# Nanobody substitutions against a DUF4303 protein

The target is a DUF4303 domain-containing protein from Bacteroidota.

Target sequence: MIDLNKHTAEIKKFLNTSIERFQTENGKPNSIGIYSCSWAGWISINFNVNKSLTETANNCPDFEYVEFDLLEIPELQDEYETDNPEFKINDSIKTHDHELGDENFNQLIFEYLKPIVKEIKGNFESDFLLQMLDSNLAEEI

Starting nanobody, numbered sequentially along the chain: QLQLVESGGGLVQAGGSMRLSCAASRNIAYFIMGWHRQAPGKQRELVAKISRRGTDYADSVKGRFTISRDNTKNTVYLQMNSLKVEDTAVYYCAAARFPGSWSYWGQGTQVTVSS

Predicted structure:
């Protein structure tokens, strides 16, 4: 089991620090893409300065600045590799059944990340996209 | 953060075989791994790739080359059979977190196919 609540502060720090560094180096972005692979346990941050979300197809790989910064959570990958992965999110323990497929796991992690990204968005004037790798889960926050 | 080191290149006669290896500095199970090659005066081209979704090959090497991996050794292989003079190139191991994002490269290994 992994307690995702213990990683929330690390993720918030990563997002704030990466956005501040981007702004210092490249100016204010019009859109910010949070792109994550749930089973590999990484979160990347991606930026548009001159193009809109629509001009880059609402797809982080098409952004002007791709993989500007990266956070890895190796414990998430390690838990996914177990037969019956378990995650603590808030007060709930959630399980993943590998027979349900990777998209079920994407849904669990997407639900965990969304409130974090909503909080970070409140600190900035940019449009925010949250997107999961190999997934239908992509949402402007 | 991911280092790649190729080995196994050298001189081989046309019709021969050669196996390239790519040692990775960390777990590669969730990377897309690929072999690219660059012949003198030509653009670098993708030869083969392997991911969780399977393998894919350039048309010029289908049926002759096989990409494989051993995740316990963090190693990717390129088995090259029925080699031709036009296979002469520097071969590069590369890694991507998602399609089209080849962010990690080895230094390359020379393969020379002589008649």
């Amino acid at each position: 089991m992994i307690d995702l609540n213990k990683h929330t502060a690390e993720i918030k720090k990563f997002l704030n620090t990466s956005i501040e560094r981007f702004q210092t180096e490249n100016g204010k972005p019009n859109s910010i893409g949070i792109y994550s692979c749930s089973w590999a346990g990484w979160i990347s941050i991606n930026f548009n300065v001159n193009k809109s979300l629509t001009e880059t197809a609402n797809n982080c790989p098409d952004f002007e600045y791709v993989e500007f910064d990266l956070l890895e959570i190796p414990e998430l990958q390690d838990e996914y590799e177990t037969d019956n992965p378990e995650f603590k999110i808030n007060d709930s323990i959630k399980t993943h059944d590998h027979e349900l497929g990777d998209e079920n796991f994407n849904q669990l992690i997407f639900e965990y990340l969304k409130p974090i990204v909503k909080e970070i968005k409140g600190n900035f004037e940019s449009d925010f996209l949250l997107q999961m790798l190999d997934s239908n889960l992509a949402e402007e926050i | 953060q991911l280092q790649l080191v190729e080995s196994g290149g050298g001189l081989v006669q046309a019709g021969g075989s050669m196996r390239l290896s790519c040692a990775a500095s960390r777990n590669i199970a969730y990377f897309i791994m690929g072999w690219h090659r660059q012949a003198p005066g030509k653009q670098r081209e993708l030869v083969a790739k392997i991911s969780r979704r399977g393998t894919d090959y350039a048309d010029s090497v289908k049926g002759r080359f096989t990409i494989s991996r051993d995740n316990t050794k963090n190693t990717v292989y390129l088995q090259m059979n029925s080699l031709k003079v036009e296979d002469t190139a520097v071969y590069y191991c590369a890694a991507a977190r998602f399609p089209g994002s080849w962010s990690y490269w080895g230094q390359g290994t020379q393969v020379t196919v002589s008649s």

All structures and effects on binding here are computed estimates, untested by experiment.

## Round 1: Arg97Tyr

In the binder's CDR3, Arg97 lies against target Trp42 and Leu70 and forms salt bridges with Glu67 and Glu72. What happens with tyrosine there?

Prediction: The variant comes out far behind the starting design, which remains the current lead. The model cannot place it reliably, probably because a neutral ring cannot pair with the glutamates.

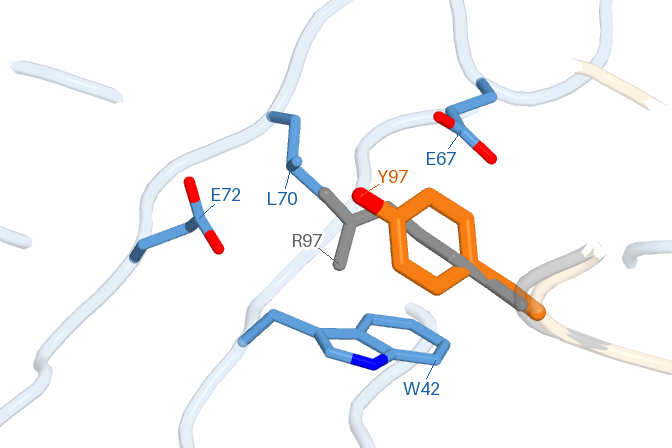
Arg97Tyr laid onto the earlier pose, with the old side chain gray, the new one orange, and target Trp42, Glu67, Leu70 and Glu72 blue. Only one of the repeated predictions is pictured each time, with dashes for its possible hydrogen bonds; only those that persist from model to model count as bonds in the text.

## Round 2: Arg52Ile + Phe98Val

Arg52 in CDR2 meets target Trp39 and pairs with Asp102, while Phe98 in CDR3 rests against target Tyr35, Trp42, Pro61 and Val66. How do isoleucine and valine compare?

Prediction: By the model, this variant is far less likely to bind, and no dependable pose emerges. Lost charge or reduced packing could be responsible, but the two effects cannot be separated.

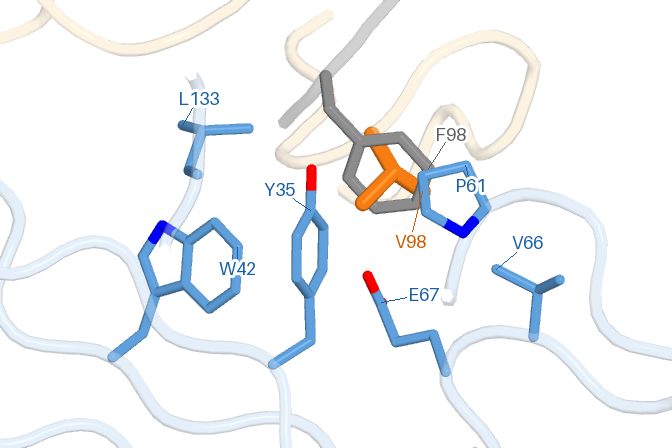
Phe98Val with target Tyr35, Trp42, Pro61 and Val66.

## Round 3: Phe98Ile

What if only binder Phe98 changes, offering isoleucine to the same hydrophobic patch of target Tyr35, Trp42, Pro61 and Val66?

Prediction: Phe98Ile comes out ahead and becomes the current lead. Isoleucine keeps those contacts and adds target Glu67, while binder Arg53 gains packing against target Asp134. A compact, branched side chain may fit the patch better than a flat ring.

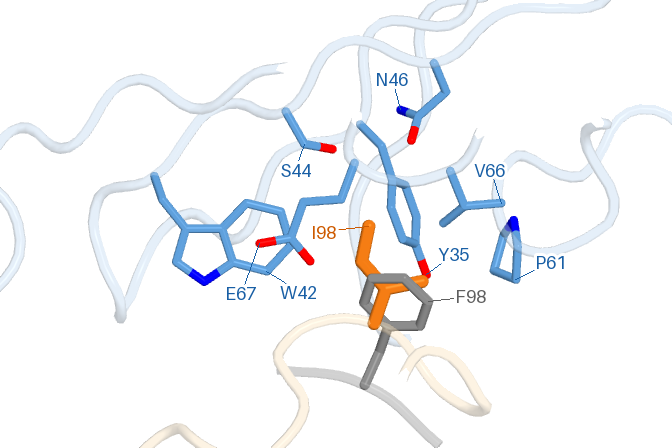
Phe98Ile among target Tyr35, Trp42, Pro61, Val66 and Glu67.

## Round 4: Ser101Pro

Ser101 in CDR3 only grazes target Val66 and Glu67. What does proline do here?

Prediction: It falls far behind the current lead, with no reliable placement. Proline restricts the backbone and lacks an amide hydrogen, so it may distort the loop carrying binder Arg97 and Ile98.

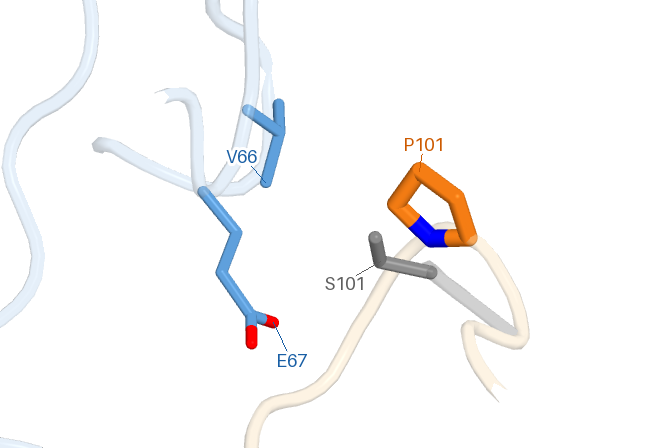
Ser101Pro laid onto the earlier pose beside target Val66 and Glu67.

## Round 5: Ile98Met

Binder Ile98 touches target Tyr35, Trp42, Pro61, Val66 and Glu67. How does methionine fare in its place?

Prediction: The model rates it less likely to bind, so isoleucine stays. Like phenylalanine, methionine reaches the hydrophobic patch but misses Glu67, suggesting that shape matters alongside hydrophobicity.

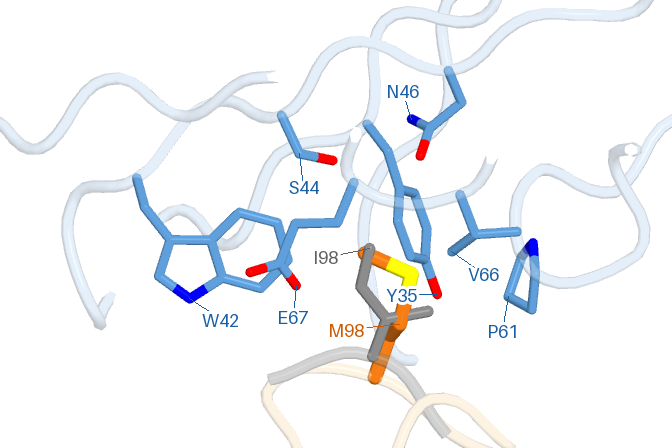
Ile98Met among target Tyr35, Trp42, Pro61, Val66 and Glu67.

## Round 6: Arg97Lys

Binder Arg97 bridges target Glu67 and Glu72 beside Trp42 and Leu70. What follows from substituting lysine, which is also positive?

Prediction: Lysine comes out behind. The nanobody adopts a different pose, with its Lys97 against target Trp39 and salt-bridged to Asp102. Charge alone seems insufficient, and the original site may need arginine's broad guanidinium group to span the glutamates.

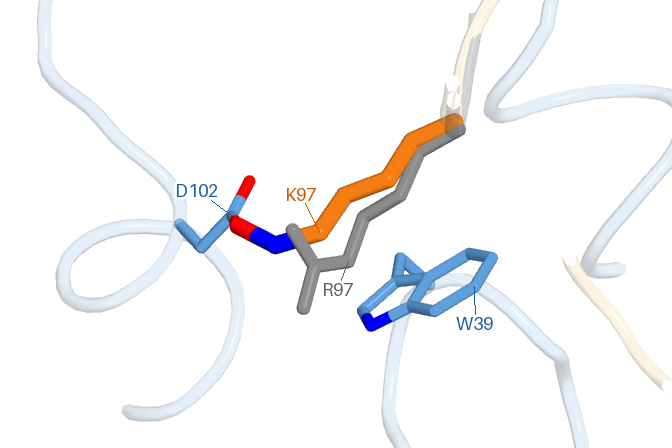
Arg97Lys near target Trp39 and Asp102, with the old binder laid onto the new pose.

## Round 7: Ala29Lys + Arg97Asp

Ala29 in CDR1 has no consistent target contact, whereas binder Arg97 pairs with target Glu67 and Glu72. What if they become lysine and aspartate?

Prediction: Binding is far less likely by the model, which finds no convincing pose, and the pair is set aside. Aspartate plausibly repels the glutamates, though this round isolates neither substitution.

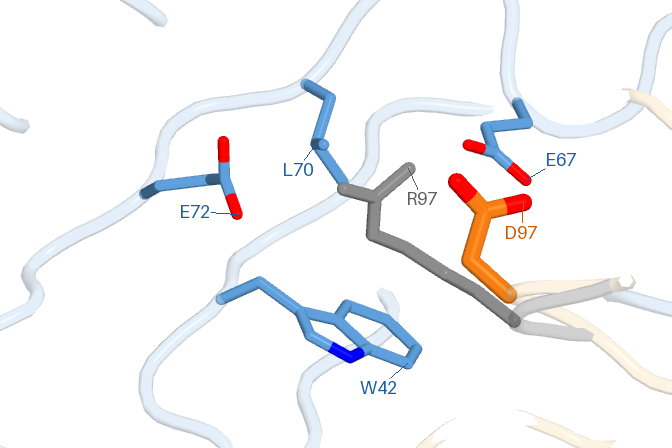
Arg97Asp laid onto the earlier pose with target Trp42, Glu67, Leu70 and Glu72.

## Round 8: Ser101His

How does histidine compare with binder Ser101, which brushes target Val66 and Glu67?

Prediction: Histidine comes out ahead and joins Ile98 in the current lead. It hydrogen-bonds to the backbone of target Pro61 and rests against Val66, although binder Arg53 loses its packing against target Asp134. The polar ring probably reaches a surface that serine is too short to use.

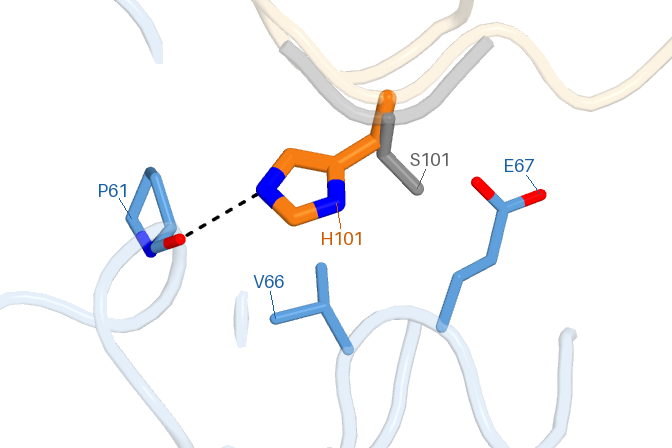
Ser101His with target Pro61, Val66 and Glu67.

## Round 9: Tyr30Leu + Arg53Ser

Tyr30 in CDR1 lies against target Trp39, Ala40, Gln77 and Glu81, hydrogen-bonding to the last. Arg53 in CDR2 has a salt bridge to target Asp134. What do leucine and serine change?

Prediction: Together they fall behind the current lead. Leucine retains only Ala40 and Gln77, and serine makes no lasting contact. Either loss could contribute.

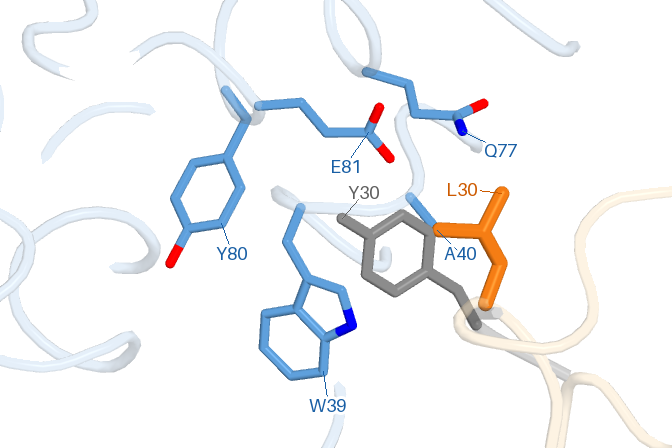
Tyr30Leu with target Trp39, Ala40, Gln77, Tyr80 and Glu81.

## Round 10: His101Met

Binder His101 engages target Val66 and the Pro61 backbone. What happens with methionine?

Prediction: This variant is much less likely to bind, by the model, and its pose is uncertain. A flexible side chain unable to donate a hydrogen bond may suit the site poorly, though that hardly explains so large a drop.

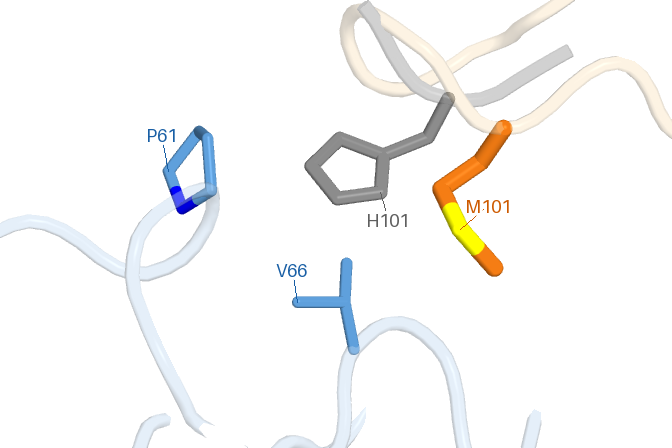
His101Met beside target Pro61 and Val66.

## Round 11: Tyr30Thr

What if threonine replaces binder Tyr30, which spans target Trp39, Ala40, Gln77 and Glu81?

Prediction: The two designs come out about level, and tyrosine stays. Threonine touches only Ala40, so the contacts do not explain the tie. Tyrosine's ring and hydrogen bond appear dispensable, which cautions against blaming round 9 on their loss.

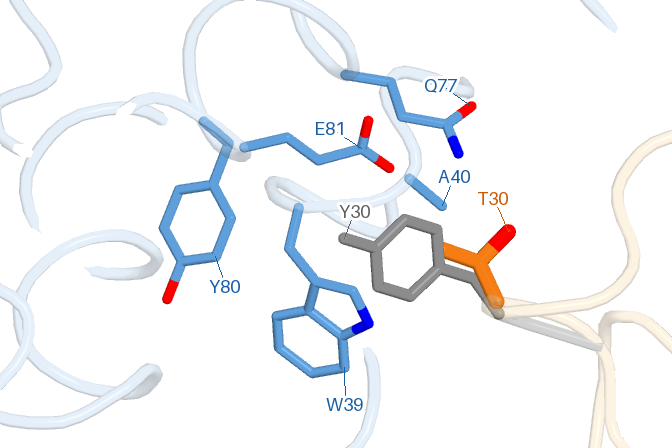
Tyr30Thr with target Trp39, Ala40, Gln77, Tyr80 and Glu81.

## Round 12: Tyr104Asp

Tyr104 in CDR3 makes glancing contact with target Glu67. How does aspartate fare?

Prediction: The model finds it about as likely to bind, leaving the current lead unchanged. Aspartate has no steady partner, suggesting that this position is peripheral.

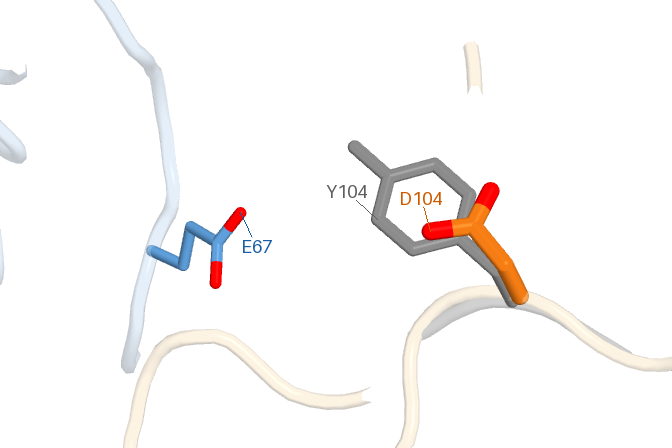
Tyr104Asp with target Glu67.

## Round 13: Pro99Leu

Pro99 in CDR3 sits against target Leu133. What does leucine do there?

Prediction: It comes out roughly even, and proline is retained. The Leu133 contact disappears, so it probably contributes little.

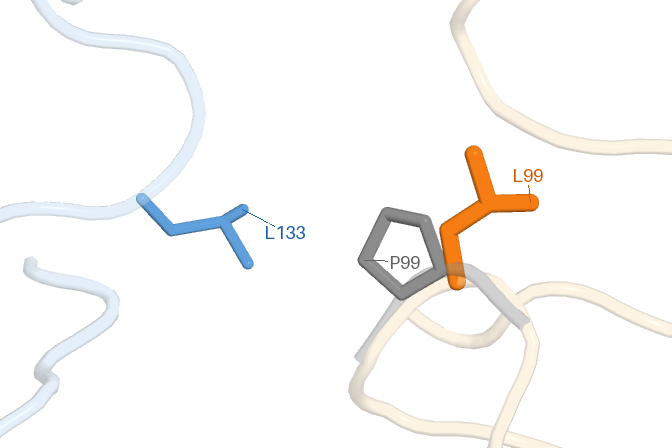
Pro99Leu with target Leu133.

## Round 14: His101Val

How does valine compare with binder His101, which meets target Val66 and hydrogen-bonds to the Pro61 backbone?

Prediction: Valine comes out behind. It still touches Val66, but its side chain cannot form the hydrogen bond, which may be part of the cost.

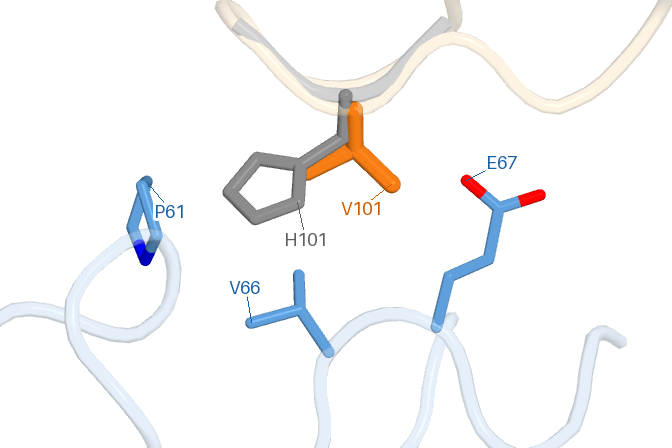
His101Val with target Pro61, Val66 and Glu67.

## Round 15: Ala29Lys + Ser103Thr

Binder Ala29 lacks a regular partner, and Ser103 in CDR3 skims target Glu67. What happens with lysine and threonine?

Prediction: The pair is more likely to bind, by the model, and both enter the current lead. Lysine forms a salt bridge with target Glu81, while threonine's contact with Glu67 stays marginal. The bridge is a plausible reason, but neither substitution is tested alone.

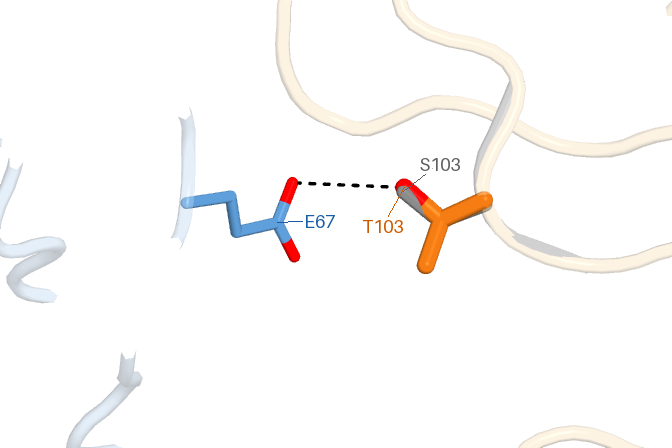
Ser103Thr beside target Glu67.

## Round 16: His101Tyr

Binder His101 sets its ring against target Val66 and bonds to the Pro61 backbone. What about tyrosine, another polar aromatic?

Prediction: Tyrosine falls behind, so histidine stays. The hydrogen bond and Val66 contact persist, with added packing against Pro61, so the contacts do not explain the result. The larger ring may be harder to accommodate.

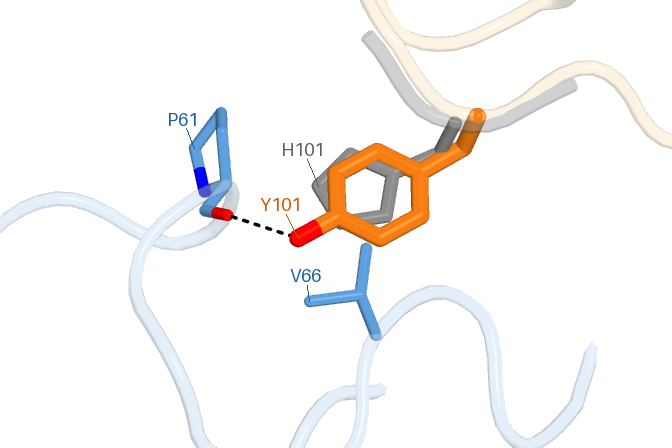
His101Tyr beside target Pro61 and Val66.

## Ala29Lys + Phe98Ile + Ser101His + Ser103Thr

The best design overall carries these four substitutions. It comes out far ahead of the start in the prediction, with a confidently modeled interface.

Final sequence: QLQLVESGGGLVQAGGSMRLSCAASRNIKYFIMGWHRQAPGKQRELVAKISRRGTDYADSVKGRFTISRDNTKNTVYLQMNSLKVEDTAVYYCAAARIPGHWTYWGQGTQVTVSS

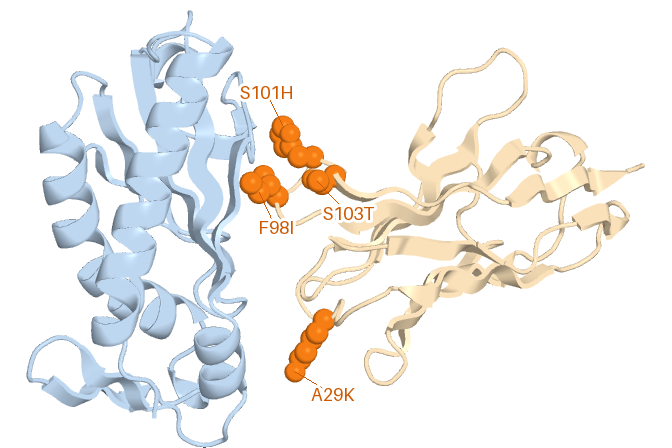
The whole final complex, with the target pale blue, the binder pale orange and side chains that differ from the start as orange spheres.

## What does this target want from a binder?

The predictions favor an interface centered on CDR3. Arginine at 97 spans target Glu67 and Glu72, isoleucine at 98 fits the hydrophobic patch around target Tyr35 and Trp42, and histidine at 101 reaches target Val66 and the Pro61 backbone.

Around this core, the favored design meets acidic residues with positive ones: binder Arg26, Lys29 and Arg52 pair with target Glu72, Glu81 and Asp102, respectively, though none is tested alone. There is latitude at binder positions 30, 99 and 104, where threonine, leucine and aspartate, respectively, change little.

The predictions argue against replacing binder Arg97, even with lysine, against phenylalanine or methionine at 98, and against exchanging histidine at 101, above all for proline or methionine.